# A Nanobody Against Cytochrome c Oxidase Assembly Factor 6, Residue by Residue

The target is cytochrome c oxidase assembly factor 6 from an arthropod, and the binder is a nanobody. Residues are numbered sequentially along each chain.

Target sequence: MSFPDKEKRQKCWDSRDRYWECLDKSGDQIEKCVEVRTLYETTCPSQWVKHFDRKREYLKFKERINEGYEPLDEKKNTKS

Starting nanobody: EVQLVESGGGLVQAGGSLRLSCVASGIDIDVDFMAWYRQPPGNERDWVATIDGDETNYADSVKGRFTVSRDNAKNTLYLQMNSLEPEDTATYYCWDLDYDIWGQGTLVTVSS

Predicted starting complex, target first:
């Protein structure tokens, strides 16, 4: 059994990030992100896609808690 | 400063048991996709076990003998290894998919 090489892993994470960025910019309008979703699904192992989808929802929950504390300056400084 | 540190390796007789620990720092591992890999001397790293949330999977060669588990209160991943065989001799590594980070490894030597 072999571990996916770094190039394949990096392409997977890049495709995930493009999909997540699309969701962030569109306010989670999945229908606007179909092309990047398709690339993400074909680039990453299916088990990783399943995990990353759950992780995004988890991170949004954590972000909401943090924003309730002092969200203003961090949002201005962390865009990219 | 995300870090994984394995421990619990050592020399053990065939048929024995060991529990490996992988302590995470700088992150909360409670939902992460994590895995144990092992690298036998002179060979490539081989997959051993995976945990994703509460779902676990094992390589055929260790199924029924090894158990992966996670203790979120201690931010620690475990690998319980029972009925050890000489072919289990390897350096064992934990890996976190979400951060693409490995520990430094812990050596397990199983003597006959």
């Amino acid at each position: 059994m072999s571990f996916p090489d770094k190039e394949k892993r990096q392409k997977c994470w890049d495709s995930r990030d493009r999909y997540w960025e699309c969701l962030d910019k569109s306010g989670d309008q999945i229908e606007k992100c179909v092309e990047v979703r398709t690339l993400y699904e074909t680039t990453c192992p299916s088990q990783w896609v399943k995990h990353f989808d759950r992780k995004r929802e988890y991170l949004k929950f954590k972000e909401r808690i943090n924003e309730g504390y002092e969200p203003l300056d961090e949002k201005k400084n962390t865009k990219s | 400063e995300v870090q994984l540190v394995e421990s619990g390796g050592g020399l053990v007789q065939a048929g024995g048991s060991l529990r490996l620990s992988c302590v995470a720092s700088g992150i909360d591992i409670d939902v992460d996709f994590m895995a144990w890999y092992r690298q036998p001397p002179g060979n490539e790293r081989d997959w051993v076990a995976t945990i994703d949330g509460d779902e676990t999977n094992y390589a055929d060669s260790v199924k029924g003998r090894f158990t992966v588990s996670r203790d979120n209160a201690k931010n620690t991943l475990y690998l319980q290894m029972n009925s050890l065989e000489p072919e289990d001799t390897a350096t064992y590594y934990c890996w976190d998919l979400d951060y693409d980070i490995w520990g430094q490894g812990t050596l397990v030597t199983v003597s006959s």

The structures and the changes in binding described here are all computed predictions, not measurements.

## CDR1 and CDR3 across the helices

The first variant makes two replacements: valine 31 to glutamine in CDR1 and aspartate 100 to arginine in CDR3. Val31 rests against the target's Tyr58. Asp100 forms a salt bridge with the target's Arg9 and lies against its Trp13. The variant comes out behind in the prediction, so the starting design remains the best design so far. Gln31 still meets Tyr58 and Arg100 still meets Trp13, but the bridge to Arg9 is gone and Arg100 sits near another positive charge, the target's Arg16. One likely factor is that polar glutamine suits Tyr58 less well than valine does, though this pair cannot separate the two effects.

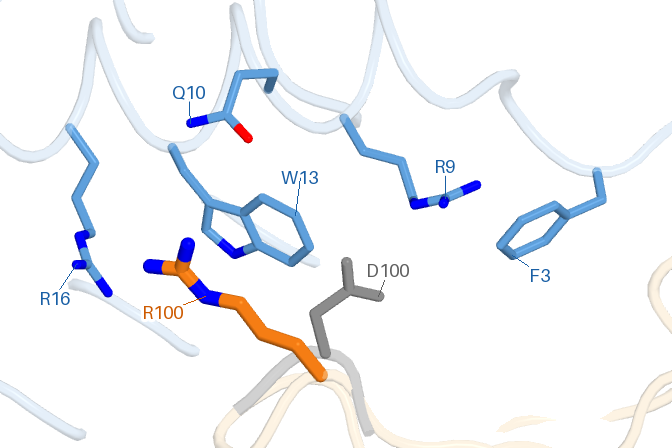
Aspartate 100 to arginine, with the old side chain gray, the new one orange, and target residues including Arg9, Trp13 and Arg16 blue. These views use one predicted model apiece and draw its polar contacts as dashes; the discussion ignores those that don't recur across predictions.

The next variant changes leucine 97 to asparagine, in CDR3. Leu97 sits among three aromatic residues of the target: Trp13, Trp48 and Phe52. In the prediction this variant also comes out behind, and the best design so far is unchanged. Asn97 hydrogen-bonds to Trp13 through both its side chain and its backbone and keeps Trp48, but it loses Phe52. Elsewhere, the binder's Phe33 gains a backbone hydrogen bond to the target's His51, and Trp95 reaches Arg9. The new hydrogen bonds probably do not repay the loss of a greasy side chain among aromatic rings.

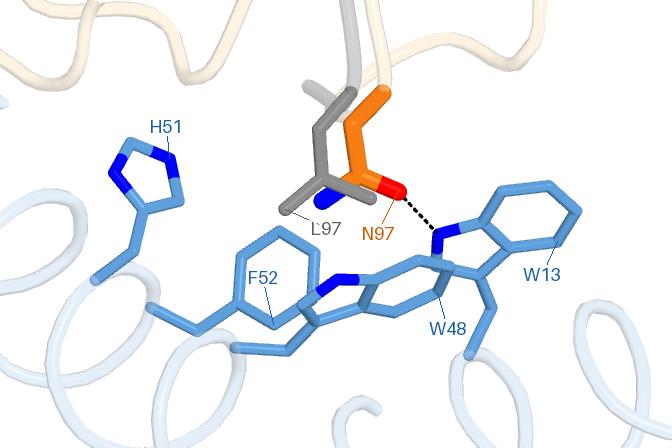
Leucine 97 to asparagine, with the target's Trp13, Trp48, His51 and Phe52.

Three replacements come together next: valine 31 to isoleucine, phenylalanine 33 to histidine, and aspartate 100 to isoleucine. Val31 touches the target's Tyr58, Phe33 packs against Trp48 and His51, and Asp100 holds its bridge to Arg9 beside Trp13. The variant comes out far behind in the prediction and is not carried forward. The model finds no binding arrangement it can trust, so there are no new contacts to read and no way to say which replacement does the damage.

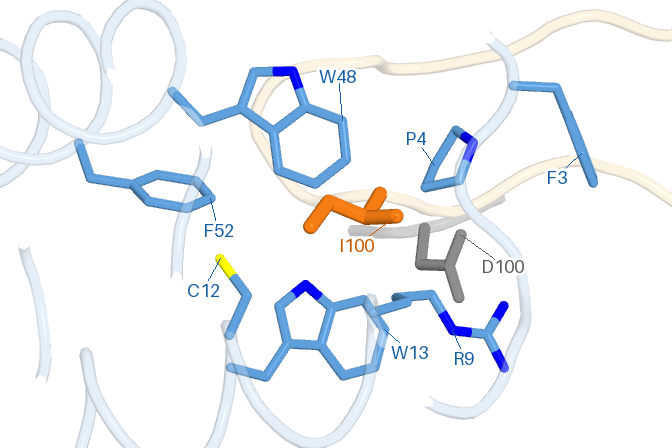
Aspartate 100 to isoleucine, with target residues including Arg9, Trp13, Trp48 and Phe52.

Another variant pairs aspartate 30 to glycine, in CDR1, with leucine 97 to glutamate. Asp30 only grazes the target's Tyr58, while Leu97 fills its place among Trp13, Trp48 and Phe52. This pair comes out behind in the prediction, and the best design so far stands. The side chain of Glu97 hydrogen-bonds to the backbone of the target's Phe3, its own backbone bonds to Arg9, and it still touches Trp48. The whole pose shifts, however: Trp95 leaves Trp48, Asp100 leaves Trp13, and Trp102 leaves Phe3. Since position 30 makes little contact either way, the likelier cause is a charge placed among aromatic residues.

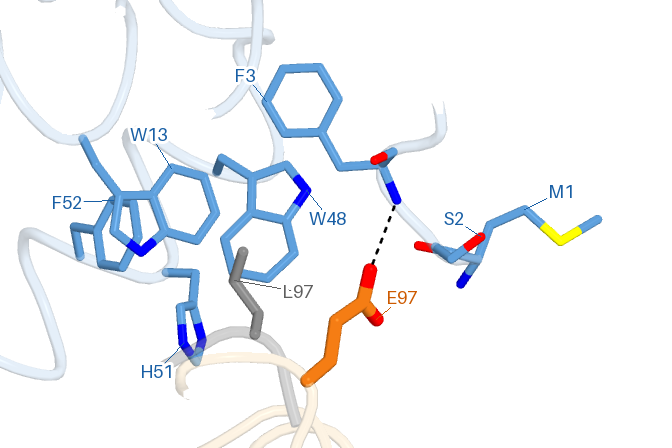
Leucine 97 to glutamate, with target residues including Phe3, Trp13, Trp48 and Phe52.

## The aromatic center and its neighbors

Phenylalanine 33 to tyrosine is tried alone. Phe33 packs against the target's Trp48 and His51. The variant comes out level with the best design so far in the prediction, and that design is kept. Tyr33 holds the same two contacts, and the binder's Leu97 gains a backbone hydrogen bond to Trp13. Tyrosine keeps the aromatic ring, which probably explains the even result.

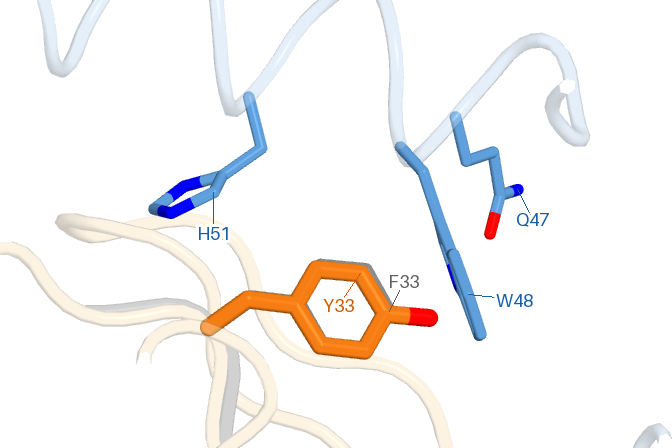
Phenylalanine 33 to tyrosine, with the target's Gln47, Trp48 and His51.

Leucine 97 to methionine is also a single replacement, made where Leu97 touches the target's Trp13, Trp48 and Phe52. Again the prediction puts the variant about level, and the best design so far does not change. Met97 keeps Trp48 and Phe52 and trades Trp13 for His51. Both side chains are hydrophobic and similar in size, so the site likely accepts either.

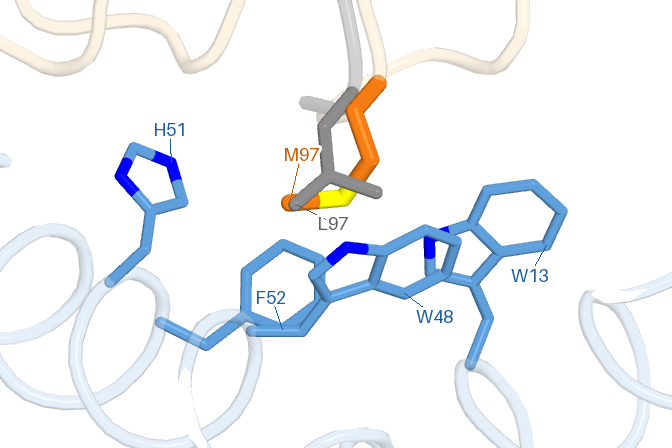
Leucine 97 to methionine, with the target's Trp13, Trp48, His51 and Phe52.

The following variant combines valine 31 to isoleucine with aspartate 32 to tryptophan, both in CDR1. Val31 lies on the target's Tyr58, and Asp32 forms a salt bridge with Lys55. The outcome is no clear change in the prediction, and the pair is not carried forward. Ile31 now touches Arg54 and Lys55 as well as Tyr58, while Trp32 loses the salt bridge and only brushes His51. Nearby, Phe33 gains Gln47, Leu97 swaps Trp13 for His51, and Asp52 no longer packs on His51. The broader contact of isoleucine may offset the lost bridge.

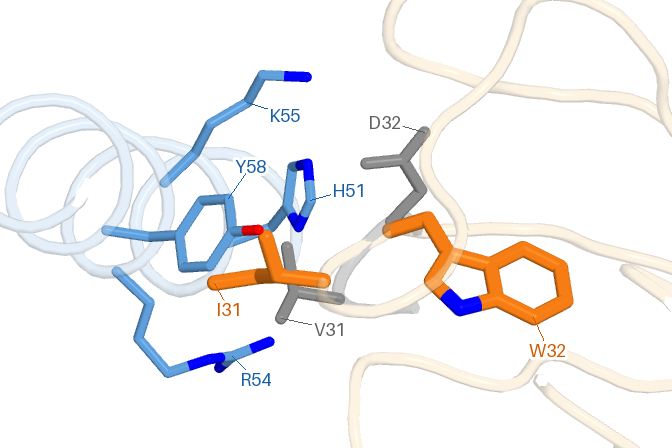
Valine 31 to isoleucine and aspartate 32 to tryptophan, with the target's His51, Arg54, Lys55 and Tyr58.

Now phenylalanine 33 to isoleucine is joined by glutamate 55 to aspartate, in CDR2. Phe33 packs on the target's Trp48 and His51, and Glu55 forms a salt bridge with Lys50. The variant comes out behind in the prediction, leaving the best design so far in place. Ile33 keeps His51 but loses Trp48, and the shorter Asp55 has no steady contact. Asp52 also loses its contacts with His51, although Leu97 and Asp98 gain backbone hydrogen bonds to Trp13 and Arg16. Loss of the aromatic ring at 33 is a plausible contributor, but the two replacements are not separated.

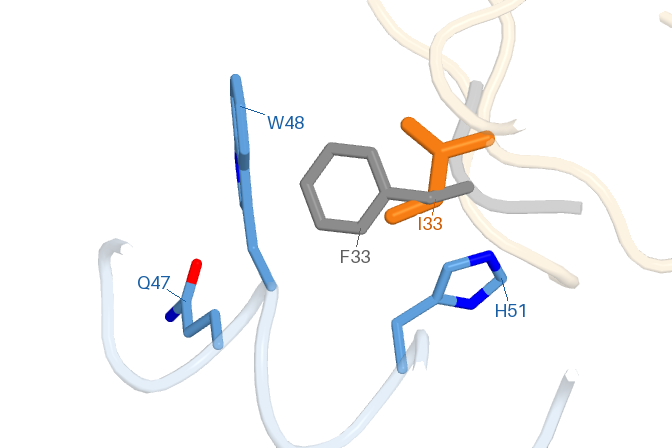
Phenylalanine 33 to isoleucine, with the target's Gln47, Trp48 and His51.

## CDR2 joins CDR1 and CDR3

Three replacements make up the next variant: aspartate 30 to arginine, phenylalanine 33 to tyrosine, and threonine 50 to tyrosine in CDR2. Asp30 barely meets the target's Tyr58, Phe33 packs on Trp48 and His51, and Thr50 has no steady contact. This variant comes out ahead in the prediction and becomes the best design so far. Tyr50 packs on and hydrogen-bonds to the target's Gln47, Tyr33 adds Gln47 to its contacts, and Asp52 also hydrogen-bonds to Gln47. Arg30 touches nothing steadily. The new contacts around Gln47 may help, but the gain belongs to the set.

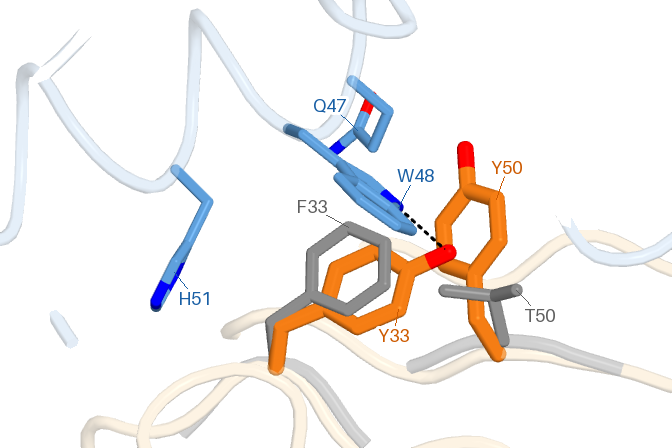
Phenylalanine 33 to tyrosine and threonine 50 to tyrosine, the old binder laid onto the new pose, with the target's Gln47, Trp48 and His51.

On this new background, aspartate 100 is replaced by glycine. Asp100 still bridges to the target's Arg9 and packs on Trp13. The prediction shows little difference, and the best design so far is retained. Gly100 barely reaches Trp13, Leu97 gains a backbone hydrogen bond to Trp13, and Tyr50 loses its hydrogen bond to Gln47. The salt bridge to Arg9 therefore seems to contribute little overall.

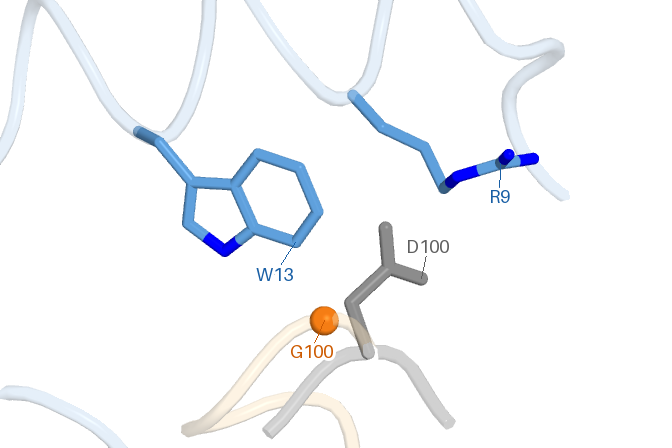
Aspartate 100 to glycine, with the target's Arg9 and Trp13.

Another triple variant takes valine 31 to glutamate, leucine 97 to phenylalanine, and aspartate 100 to tryptophan. Val31 touches the target's Lys55 and Tyr58, Leu97 sits among Trp13, Trp48 and Phe52, and Asp100 bridges to Arg9 beside Trp13. It comes out far behind in the prediction and is set aside. No reliable binding arrangement emerges, so the contacts cannot explain the result or assign it to one residue.

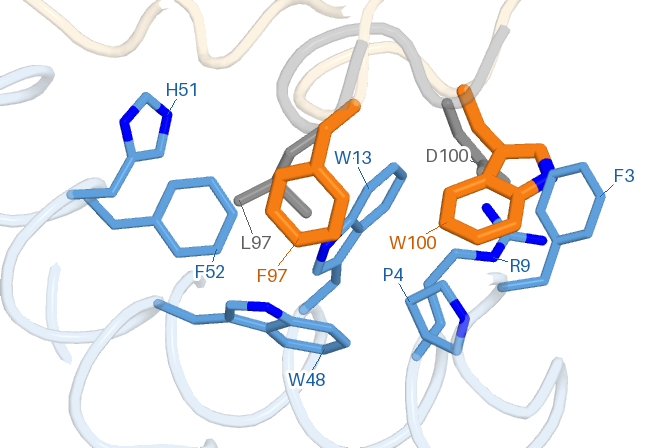
Leucine 97 to phenylalanine and aspartate 100 to tryptophan, with target residues including Arg9, Trp13, Trp48 and Phe52.

Valine 31 to arginine, glycine 53 to tryptophan in CDR2, and leucine 97 to valine are then combined. Val31 contacts the target's Lys55 and Tyr58, Gly53 scarcely meets Arg54, and Leu97 packs on Trp13, Trp48 and Phe52. The variant comes out behind in the prediction, so nothing is carried forward. Arg31 keeps both of its neighbors and Trp53 packs on Arg54. Val97 keeps Trp48 and gains a backbone hydrogen bond to Trp13, but loses Phe52. Tyr33 and Trp95 gain contacts with His51 and Trp13, while Asp52 loses its hydrogen bond to Gln47. The smaller valine may fill the aromatic site less well, though the other replacements could matter too.

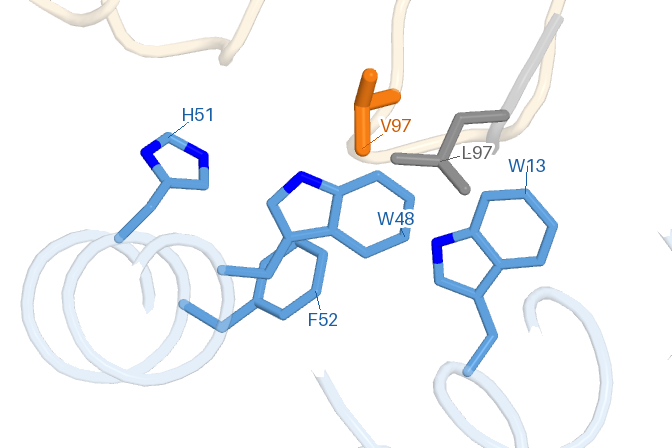
Leucine 97 to valine, with the target's Trp13, Trp48, His51 and Phe52.

## Charged and polar positions around the center

Aspartate 32 to glutamate keeps the charge and lengthens the side chain. Asp32 forms a salt bridge with the target's Lys55. The variant comes out ahead in the prediction and is the new best design so far. Glu32 makes the same salt bridge, so the listed contacts do not explain the gain.

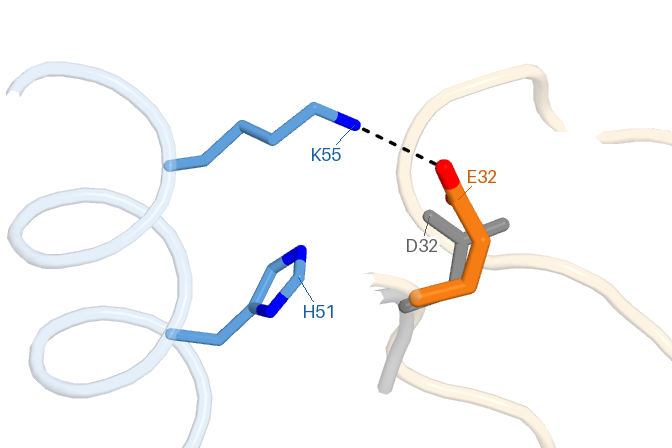
Aspartate 32 to glutamate, with the target's His51 and Lys55.

Valine 31 to glutamine returns, this time alone. Val31 packs on the target's Tyr58. The variant comes out behind in the prediction, and the best design so far keeps its valine. Gln31 loses Tyr58 and only grazes His51. A hydrophobic side chain probably suits this spot better than a polar one.

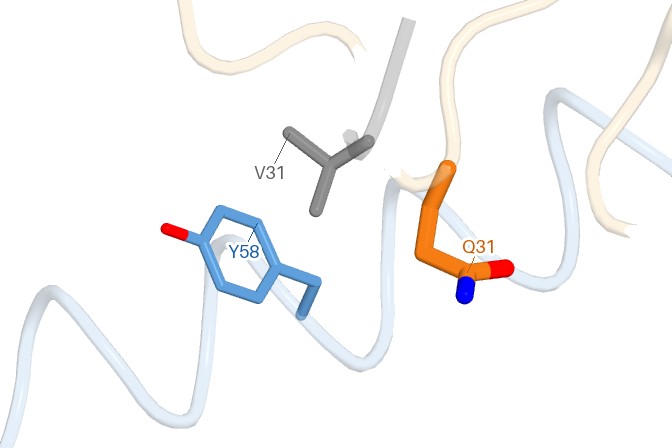
Valine 31 to glutamine, with the target's Tyr58.

The next pair is arginine 30 to glutamate and aspartate 100 to arginine. Arg30 has no steady contact, while Asp100 bridges to the target's Arg9 and packs on Trp13. The pair comes out ahead in the prediction and becomes the best design so far. Arg100 keeps Trp13 and forms a salt bridge with the target's Asp17, despite lying close to Arg16. Tyr33 and Tyr50 now reach Phe3, and Trp95 exchanges Phe3 for Trp13. Glu55 loses its bridge to Lys50. The attraction to Asp17 may help, but Glu30, still without a steady contact, cannot be ruled out as a contributor.

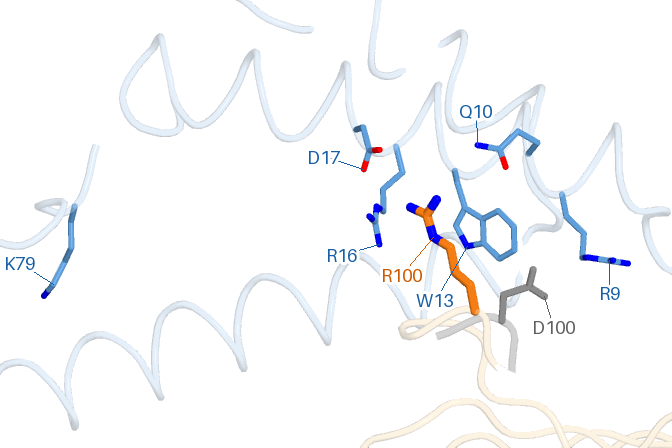
Aspartate 100 to arginine, with target residues including Arg9, Trp13, Arg16 and Asp17.

Tyrosine 50 to threonine and arginine 100 to aspartate are then made together. Tyr50 packs on the target's Phe3 and Gln47; Arg100 packs on Trp13 and bridges to Asp17. The variant comes out far behind in the prediction, and the best design so far is kept. Thr50 has no steady contact. Asp100 bridges to Lys6 and Arg9, and Glu55 regains Lys50, but Tyr33 and Trp47 lose Phe3 and Asp52 loses its hydrogen bond to Gln47. Losing the large aromatic side chain at 50 is a likely part of the cost, though the share of each replacement is unknown.

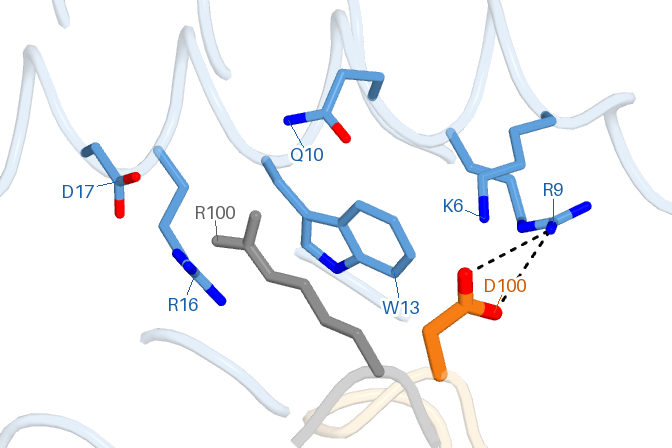
Arginine 100 to aspartate, with target residues including Lys6, Arg9, Trp13, Arg16 and Asp17.

The best design overall is therefore the one carrying Glu30, Glu32, Tyr33, Tyr50 and Arg100. It comes out far ahead of the starting design in the prediction, with a confidently modeled interface.

Final nanobody: EVQLVESGGGLVQAGGSLRLSCVASGIDIEVEYMAWYRQPPGNERDWVAYIDGDETNYADSVKGRFTVSRDNAKNTLYLQMNSLEPEDTATYYCWDLDYRIWGQGTLVTVSS

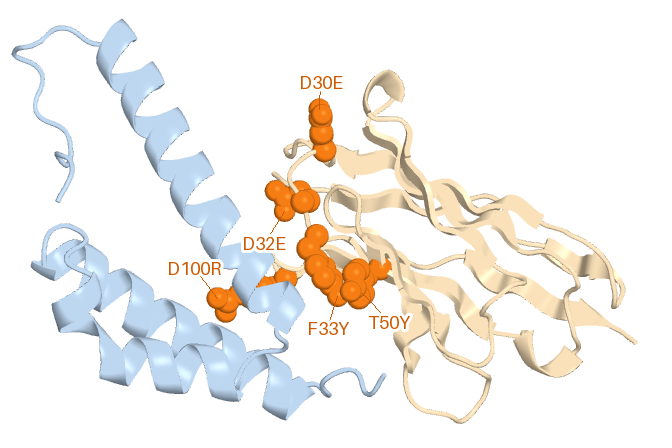
The whole final complex, with the target pale blue, the binder pale orange, and the side chains that differ from the start shown as orange spheres.

## What this target wants from a binder

The predictions favor a hydrophobic core at binder position 97, set among the target's Trp13, Trp48 and Phe52. Leucine and methionine do equally well there, and asparagine falls behind. Glutamate, valine and phenylalanine appear only in combinations that fall behind. Position 33 favors an aromatic ring, phenylalanine or tyrosine, against Trp48 and His51; histidine and isoleucine fare poorly, but only in company.

Position 31 favors a small hydrophobic side chain near Tyr58, and glutamine is best avoided. At position 32, glutamate is favored over aspartate, with both pairing with Lys55. Tyrosine at 50 is promising for its contacts with Phe3 and Gln47, although its effect is never isolated.

Position 100 depends on its surroundings. Arginine, able to pair with Asp17, belongs to the best design, yet glycine matches aspartate on an earlier one. Isoleucine and tryptophan there occur only in combinations that fail to give a trustworthy pose. Position 30 makes no steady contact, so its role stays open. The bridge from Glu55 to Lys50 looks dispensable, since the best design lacks it.

Binder residues Asp52, Trp95 and Asp98 are never replaced. Their contacts in the final model, with Gln47, His51, Arg54 and Lys55 for the two aspartates and with Arg9, Trp13 and Trp48 for the tryptophan, make them sensible to keep.